The target is a bacterial Sporulation initiation factor Spo0A C-terminal domain-containing protein.

Target sequence: MAEHIFERLARERGITIEEMRAIISSRIEKGWNDPNPEKRAQWRRIPCKGELPTPDEWLQYAVMRIKENGRDELLRKYLNW

Starting binder sequence: DEEGSLFFKLLDLIEKVLKKNKDSSPEEVKKAIDKAVQKFLKKNGSKLPPDWFIIIIAVVAAVLEALQ

Predicted complex (target, then binder):
Amino acid sequence: MAEHIFERLARERGITIEEMRAIISSRIEKGWNDPNPEKRAQWRRIPCKGELPTPDEWLQYAVMRIKENGRDELLRKYLNW
Amino acid sequence: DEEGSLFFKLLDLIEKVLKKNKDSSPEEVKKAIDKAVQKFLKKNGSKLPPDWFIIIIAVVAAVLEALQ
């Protein structure tokens, strides 16, 4: 999922997948170290194995959060979406 | 930063759309998400640096594929 999406988006933007990942990582790092403690806390909820979430971990967090707060039953209904 | 907050506002927006469209078909849900995202971008677009469109599109694409 995440790798396929990054490859497609990189192609559409005319950049390499590495450049795409770097752009996402730069924004993650900016939020991760945000001087505002409330904003920083939102970013710090993203699970990561290392010191900073990877783009894959960040994207998975978005999907999982939407599943938990959205309609899990509806998501399963639209498997061919 | 204010730009970083837009990511979380986008998640809140998509979650709200899904809750409002719990009985909708996949096509209706996709249309509702697209409409909401277009409105979000119209409201916030003048404040967004060019690389934020990449981030927004990545999140929307991931959500739409996860709804499969």

Every structure and every statement about binding here comes from computation, not from experiment.

We begin with glutamine in place of Glu15, on the binder's first helix. The glutamate forms a salt bridge with target Arg65, hydrogen-bonds to Asn69 and rests against Ile66. Predicted affinity decreases, so the starting design remains the running best. Glutamine still touches Ile66 and finds the backbone of Arg65, but that apparently cannot make up for the lost charge pair and Asn69 bond.

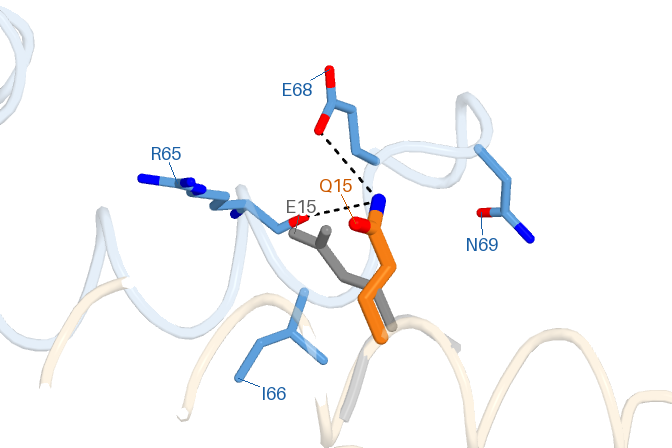
Glutamine in place of Glu15 near target Arg65, Ile66 and Asn69, with the old side chain gray, the new one orange and target residues blue. Only one of the repeated predictions is pictured each time, with dashes for its possible hydrogen bonds; the text follows the consensus of the predictions, so the two can differ.

Next comes leucine in place of Phe7, whose ring lies against target Trp43, Trp58 and Ala62. This substitution is predicted to destabilize the complex severely, and no reliable binding arrangement emerges. Leucine is hydrophobic too, so the tryptophans probably need the size and flat face of a ring.

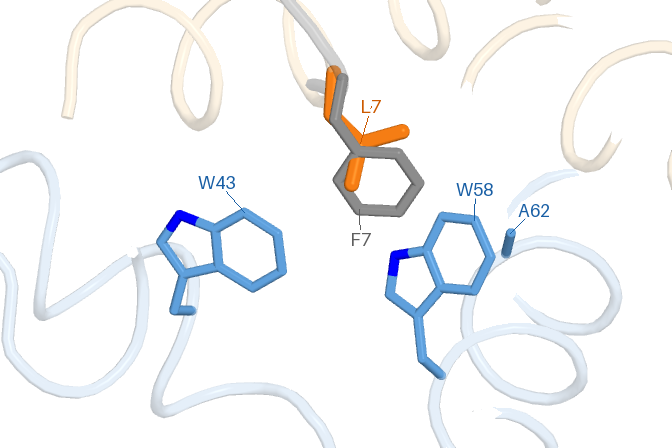
Leucine in place of Phe7, with target Trp43, Trp58 and Ala62.

On the third helix, we try glutamine in place of Glu65, which touches target His4 and Ile5 and pairs with Arg8. The mutant is expected to reduce affinity. Of those partners, only Ile5 remains, suggesting that this basic patch prefers an acid to a neutral amide.

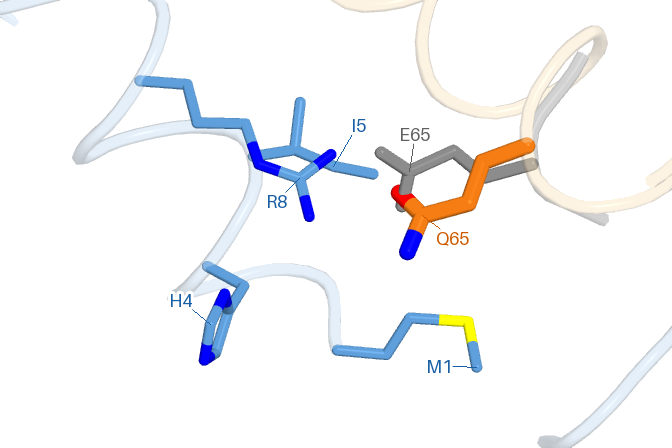
Glutamine in place of Glu65, with target His4, Ile5 and Arg8.

Now consider histidine in place of Pro49, a loop residue that only grazes target Arg27. Predicted affinity increases, and this mutant becomes the running best. Histidine lies against Arg27 and hydrogen-bonds to it, which proline's side chain cannot do. That bond is a plausible source of the gain, although contacts also shift elsewhere.

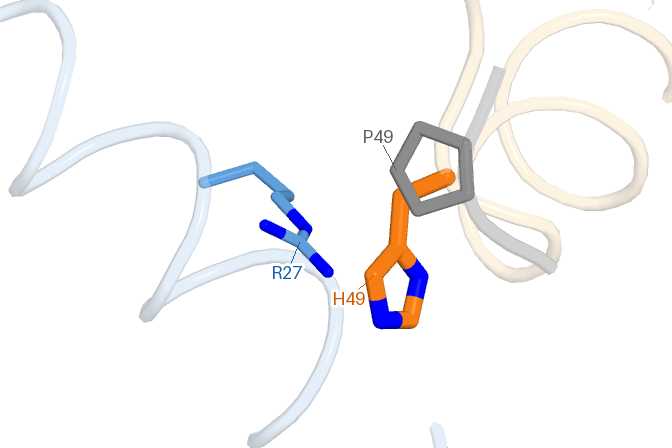
Histidine in place of Pro49, beside target Arg27.

Back on the first helix, we put asparagine in place of Gly4, which has little contact with target Trp43. Predicted affinity is essentially unchanged, and we keep glycine. Asparagine reaches target Lys30 and Gly31, hydrogen-bonds to Asp34 and bonds through its backbone to Trp43. However, binder Asp1 lets go of Lys30 and Asp34, so the gains and losses may cancel.

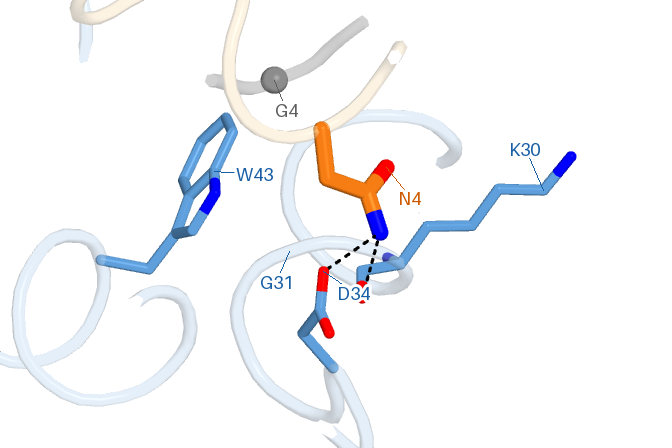
Asparagine in place of Gly4, with target Lys30, Gly31, Asp34 and Trp43.

The next mutant has valine in place of Ala58, a third-helix residue that only brushes target Ile5, Leu9 and Leu59. It is predicted to stabilize the complex, and we carry it forward. Valine nestles against target Phe6, Leu9, Met20, Trp58 and Leu59. Its extra methyl groups seem to fill a hydrophobic pocket that alanine leaves partly empty.

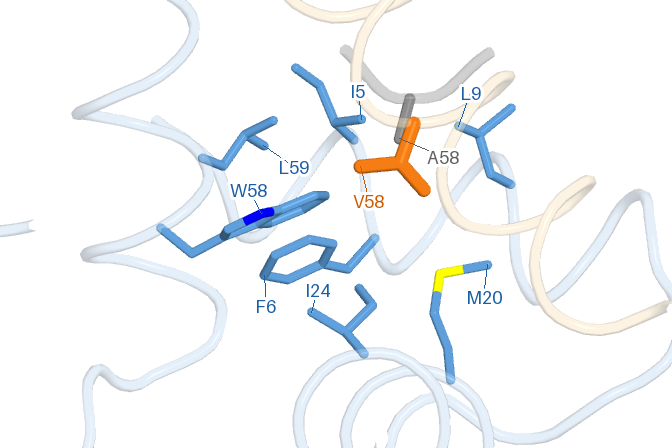
Valine in place of Ala58, among target Phe6, Leu9, Met20, Trp58 and Leu59.

One turn away, we try methionine in place of Ile54, which sits against target Arg13, Met20 and Ile23. Predicted affinity holds steady, and isoleucine stays. Methionine meets the same partners, so this site appears to accept either a branched or a flexible hydrophobic chain.

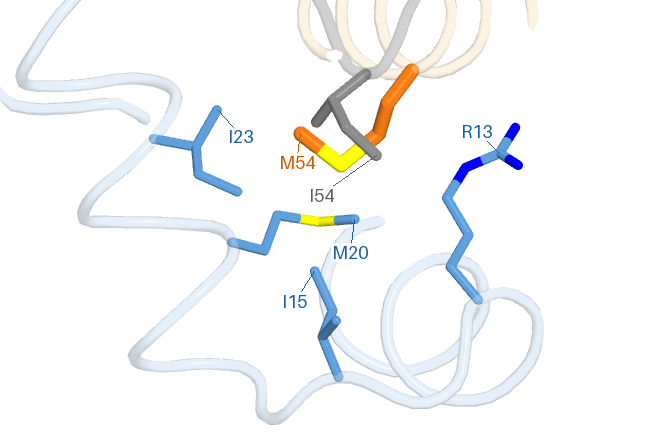
Methionine in place of Ile54, with target Arg13, Met20 and Ile23.

What about glutamine in place of Leu11? This first-helix leucine contacts target Ala62, Arg65 and Ile66. Predicted affinity decreases sharply, and the mutant has no dependable placement on the target. The likely problem is that a polar amide gives up water at this largely nonpolar surface and gets little in return.

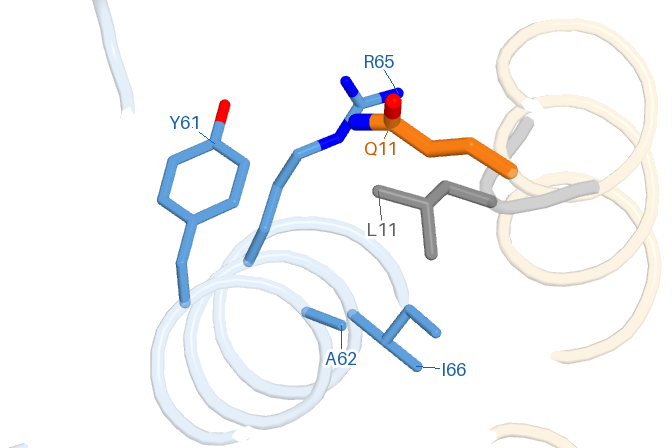
Glutamine in place of Leu11, overlaid on the earlier design's pose, with target Ala62, Arg65 and Ile66.

We turn to leucine in place of Ile55, on the third helix, touching target Ile24, Arg27 and Trp58. The substitution is expected to enhance affinity, and it joins His49 and Val58 in the running best. Leucine keeps the same partners, while binder Trp52 gains contact with target Trp43, and binder Val59 with target Ala62. Moving the branch farther from the backbone may let the helix settle more snugly.

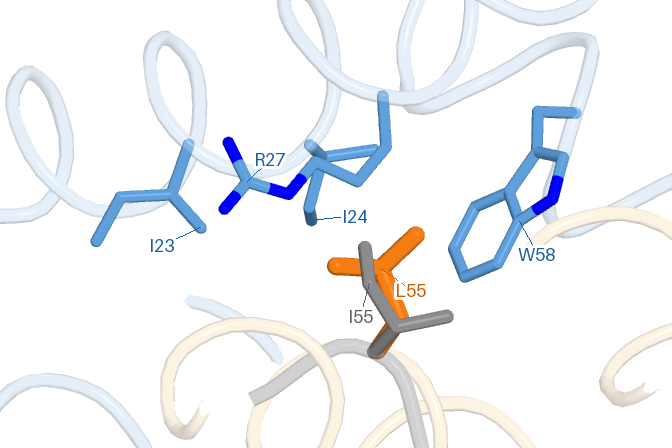
Leucine in place of Ile55, with target Ile24, Arg27 and Trp58.

On the first helix, we try isoleucine in place of Leu18, which contacts target Ile66 and Gly70. Predicted affinity scarcely moves, so leucine is retained. Isoleucine keeps Gly70 but loses Ile66, a contact that seems to matter little at this position.

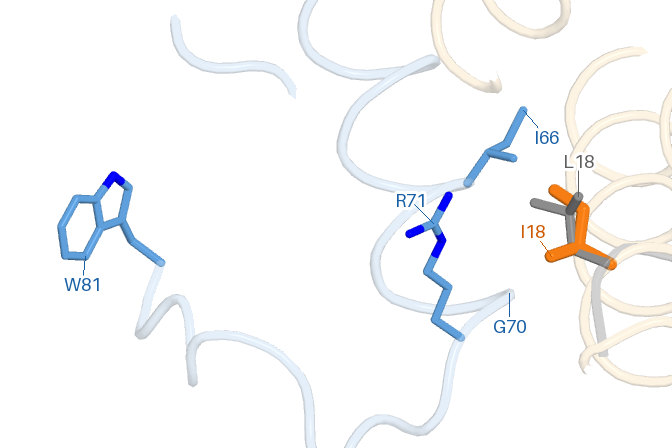
Isoleucine in place of Leu18, near target Ile66 and Gly70.

Next is glutamate in place of Gly4, still only lightly touching target Trp43. This is predicted to destabilize the complex greatly. Glutamate reaches target Lys30, Gly31 and Trp43, but brings its negative charge close to Asp34. Since neutral asparagine was tolerated earlier, repulsion probably contributes.

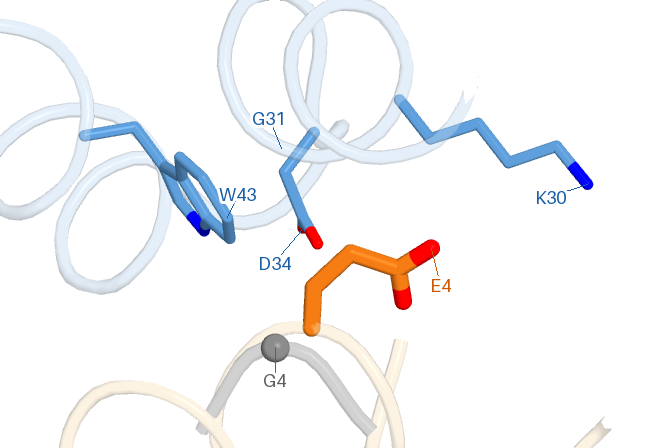
Glutamate in place of Gly4, with target Lys30, Gly31, Asp34 and Trp43.

On the second helix, we put lysine in place of Glu27, which has no lasting contact with the target. Predicted affinity stays about the same, and the substitution is not kept. Lysine finds no steady partner either, so the charge reversal is presumably too remote to matter.

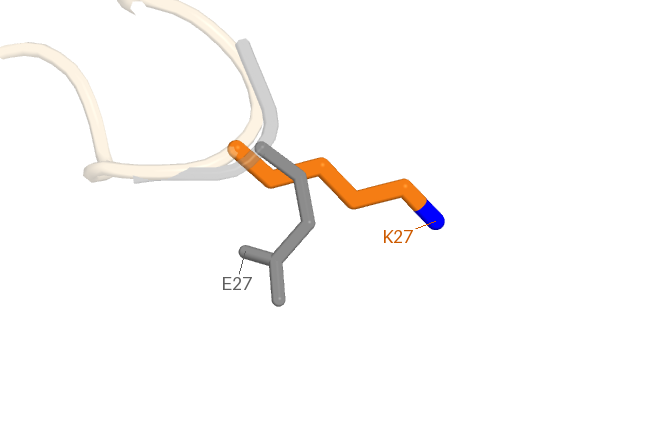
Lysine in place of Glu27, with no target residue near enough to draw.

We revisit asparagine in place of Gly4, beside target Trp43, now in a binder carrying Val58 and Leu55. This time it is expected to reduce affinity, and glycine stays. Asparagine hydrogen-bonds to target Asp34 and the backbone of Lys30, and its own backbone bonds to Trp43. These contacts do not explain the decline, but they show that extra hydrogen bonds need not help, and that an outcome can depend on the rest of the binder.

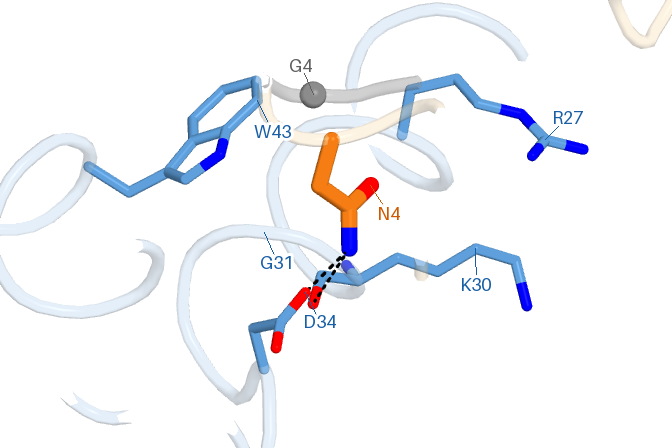
Asparagine in place of Gly4, with target Arg27, Lys30, Gly31, Asp34 and Trp43.

Now take glutamine in place of Ala62, on the third helix, against target Leu59. Predicted affinity decreases steeply, with no credible docked structure. Glutamine is both longer and more polar, and either property could disrupt a close hydrophobic fit.

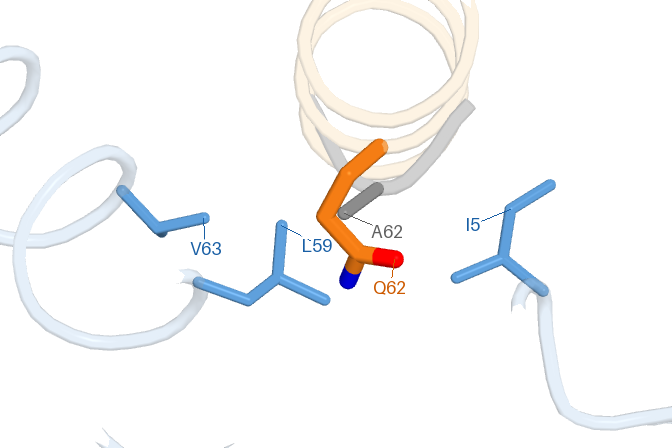
Glutamine in place of Ala62, with target Ile5, Leu59 and Val63.

At the binder's N-terminus, we try serine in place of Asp1, whose backbone hydrogen-bonds to target Asp34 while their negative charges sit close together. The mutant is expected to leave affinity much as it is, and we do not adopt it. Serine preserves the bond and removes the like-charge pairing, which perhaps costs little at a mobile chain end.

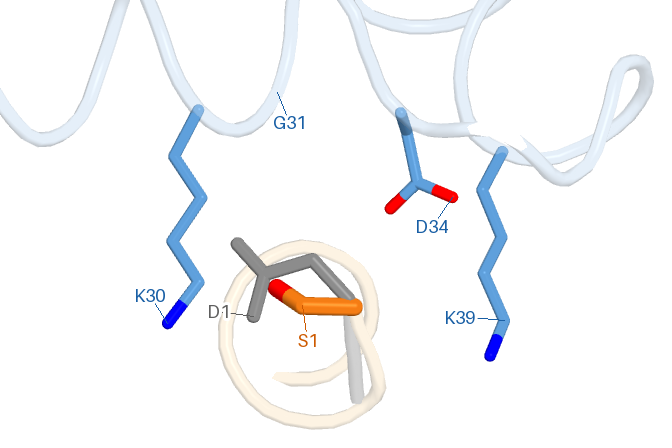
Serine in place of Asp1, near target Lys30, Asp34 and Lys39.

Then comes alanine in place of Asp12, a first-helix residue that forms a salt bridge with target Arg65. Predicted affinity shows no real change, and aspartate stays. Alanine hardly reaches the arginine, so this bridge appears dispensable, possibly because binder Glu15 still supplies a countercharge.

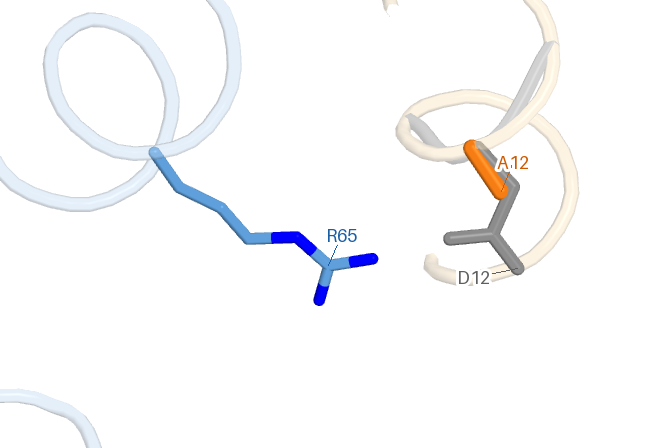
Alanine in place of Asp12, beside target Arg65.

We also try leucine in place of Glu2, at the start of the first helix, in only slight contact with target Lys39. The substitution is predicted to destabilize the complex and is set aside. Leucine makes equally little contact, so packing offers no clear explanation, though losing an acid near the lysine may play a part.

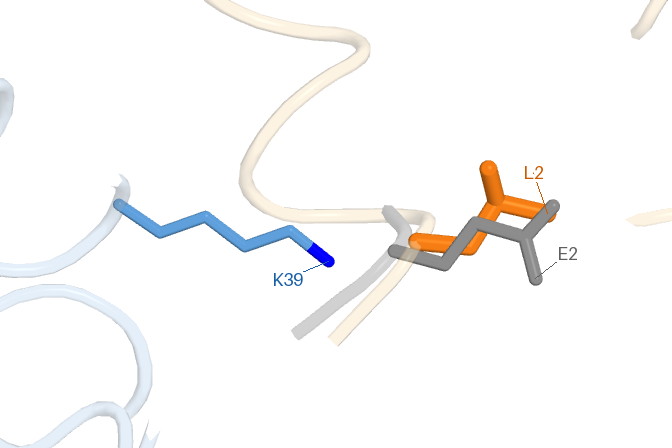
Leucine in place of Glu2, near target Lys39.

The best design overall carries histidine in place of Pro49, leucine in place of Ile55 and valine in place of Ala58. Its interface is confidently modelled, and its predicted affinity is far higher than that of the starting binder.

Final binder sequence: DEEGSLFFKLLDLIEKVLKKNKDSSPEEVKKAIDKAVQKFLKKNGSKLHPDWFILIIVVVAAVLEALQ

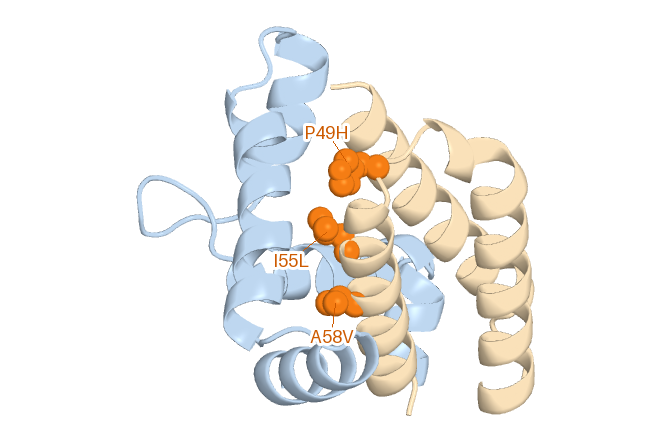
The whole final complex, with the target pale blue, the binder pale orange and the side chains that differ from the start as orange spheres.

So what does this target want? The predictions favor a closely fitted hydrophobic core, supplied by the binder's first and third helices. That means an aromatic ring at binder position 7 against target Trp58, and a nonpolar chain at 11 against target Ala62 and Ile66. On the third helix, they favor leucine at 55, valine at 58 in the pocket around target Phe6 and Leu59, and a small alanine at 62. Binder positions 18 and 54 tolerate the similar hydrophobic residues tried.

Around that core, the predictions favor histidine at binder position 49 facing target Arg27, glutamate at 15 facing target Arg65 and Asn69, and glutamate at 65 near target His4. Binder Glu2 and Gly4 are best left alone, while positions 1, 12 and 27 show some freedom. The things to avoid are polar side chains in the core, loss of the ring at 7, neutralizing Glu15 or Glu65, and an acid at position 4 beside target Asp34.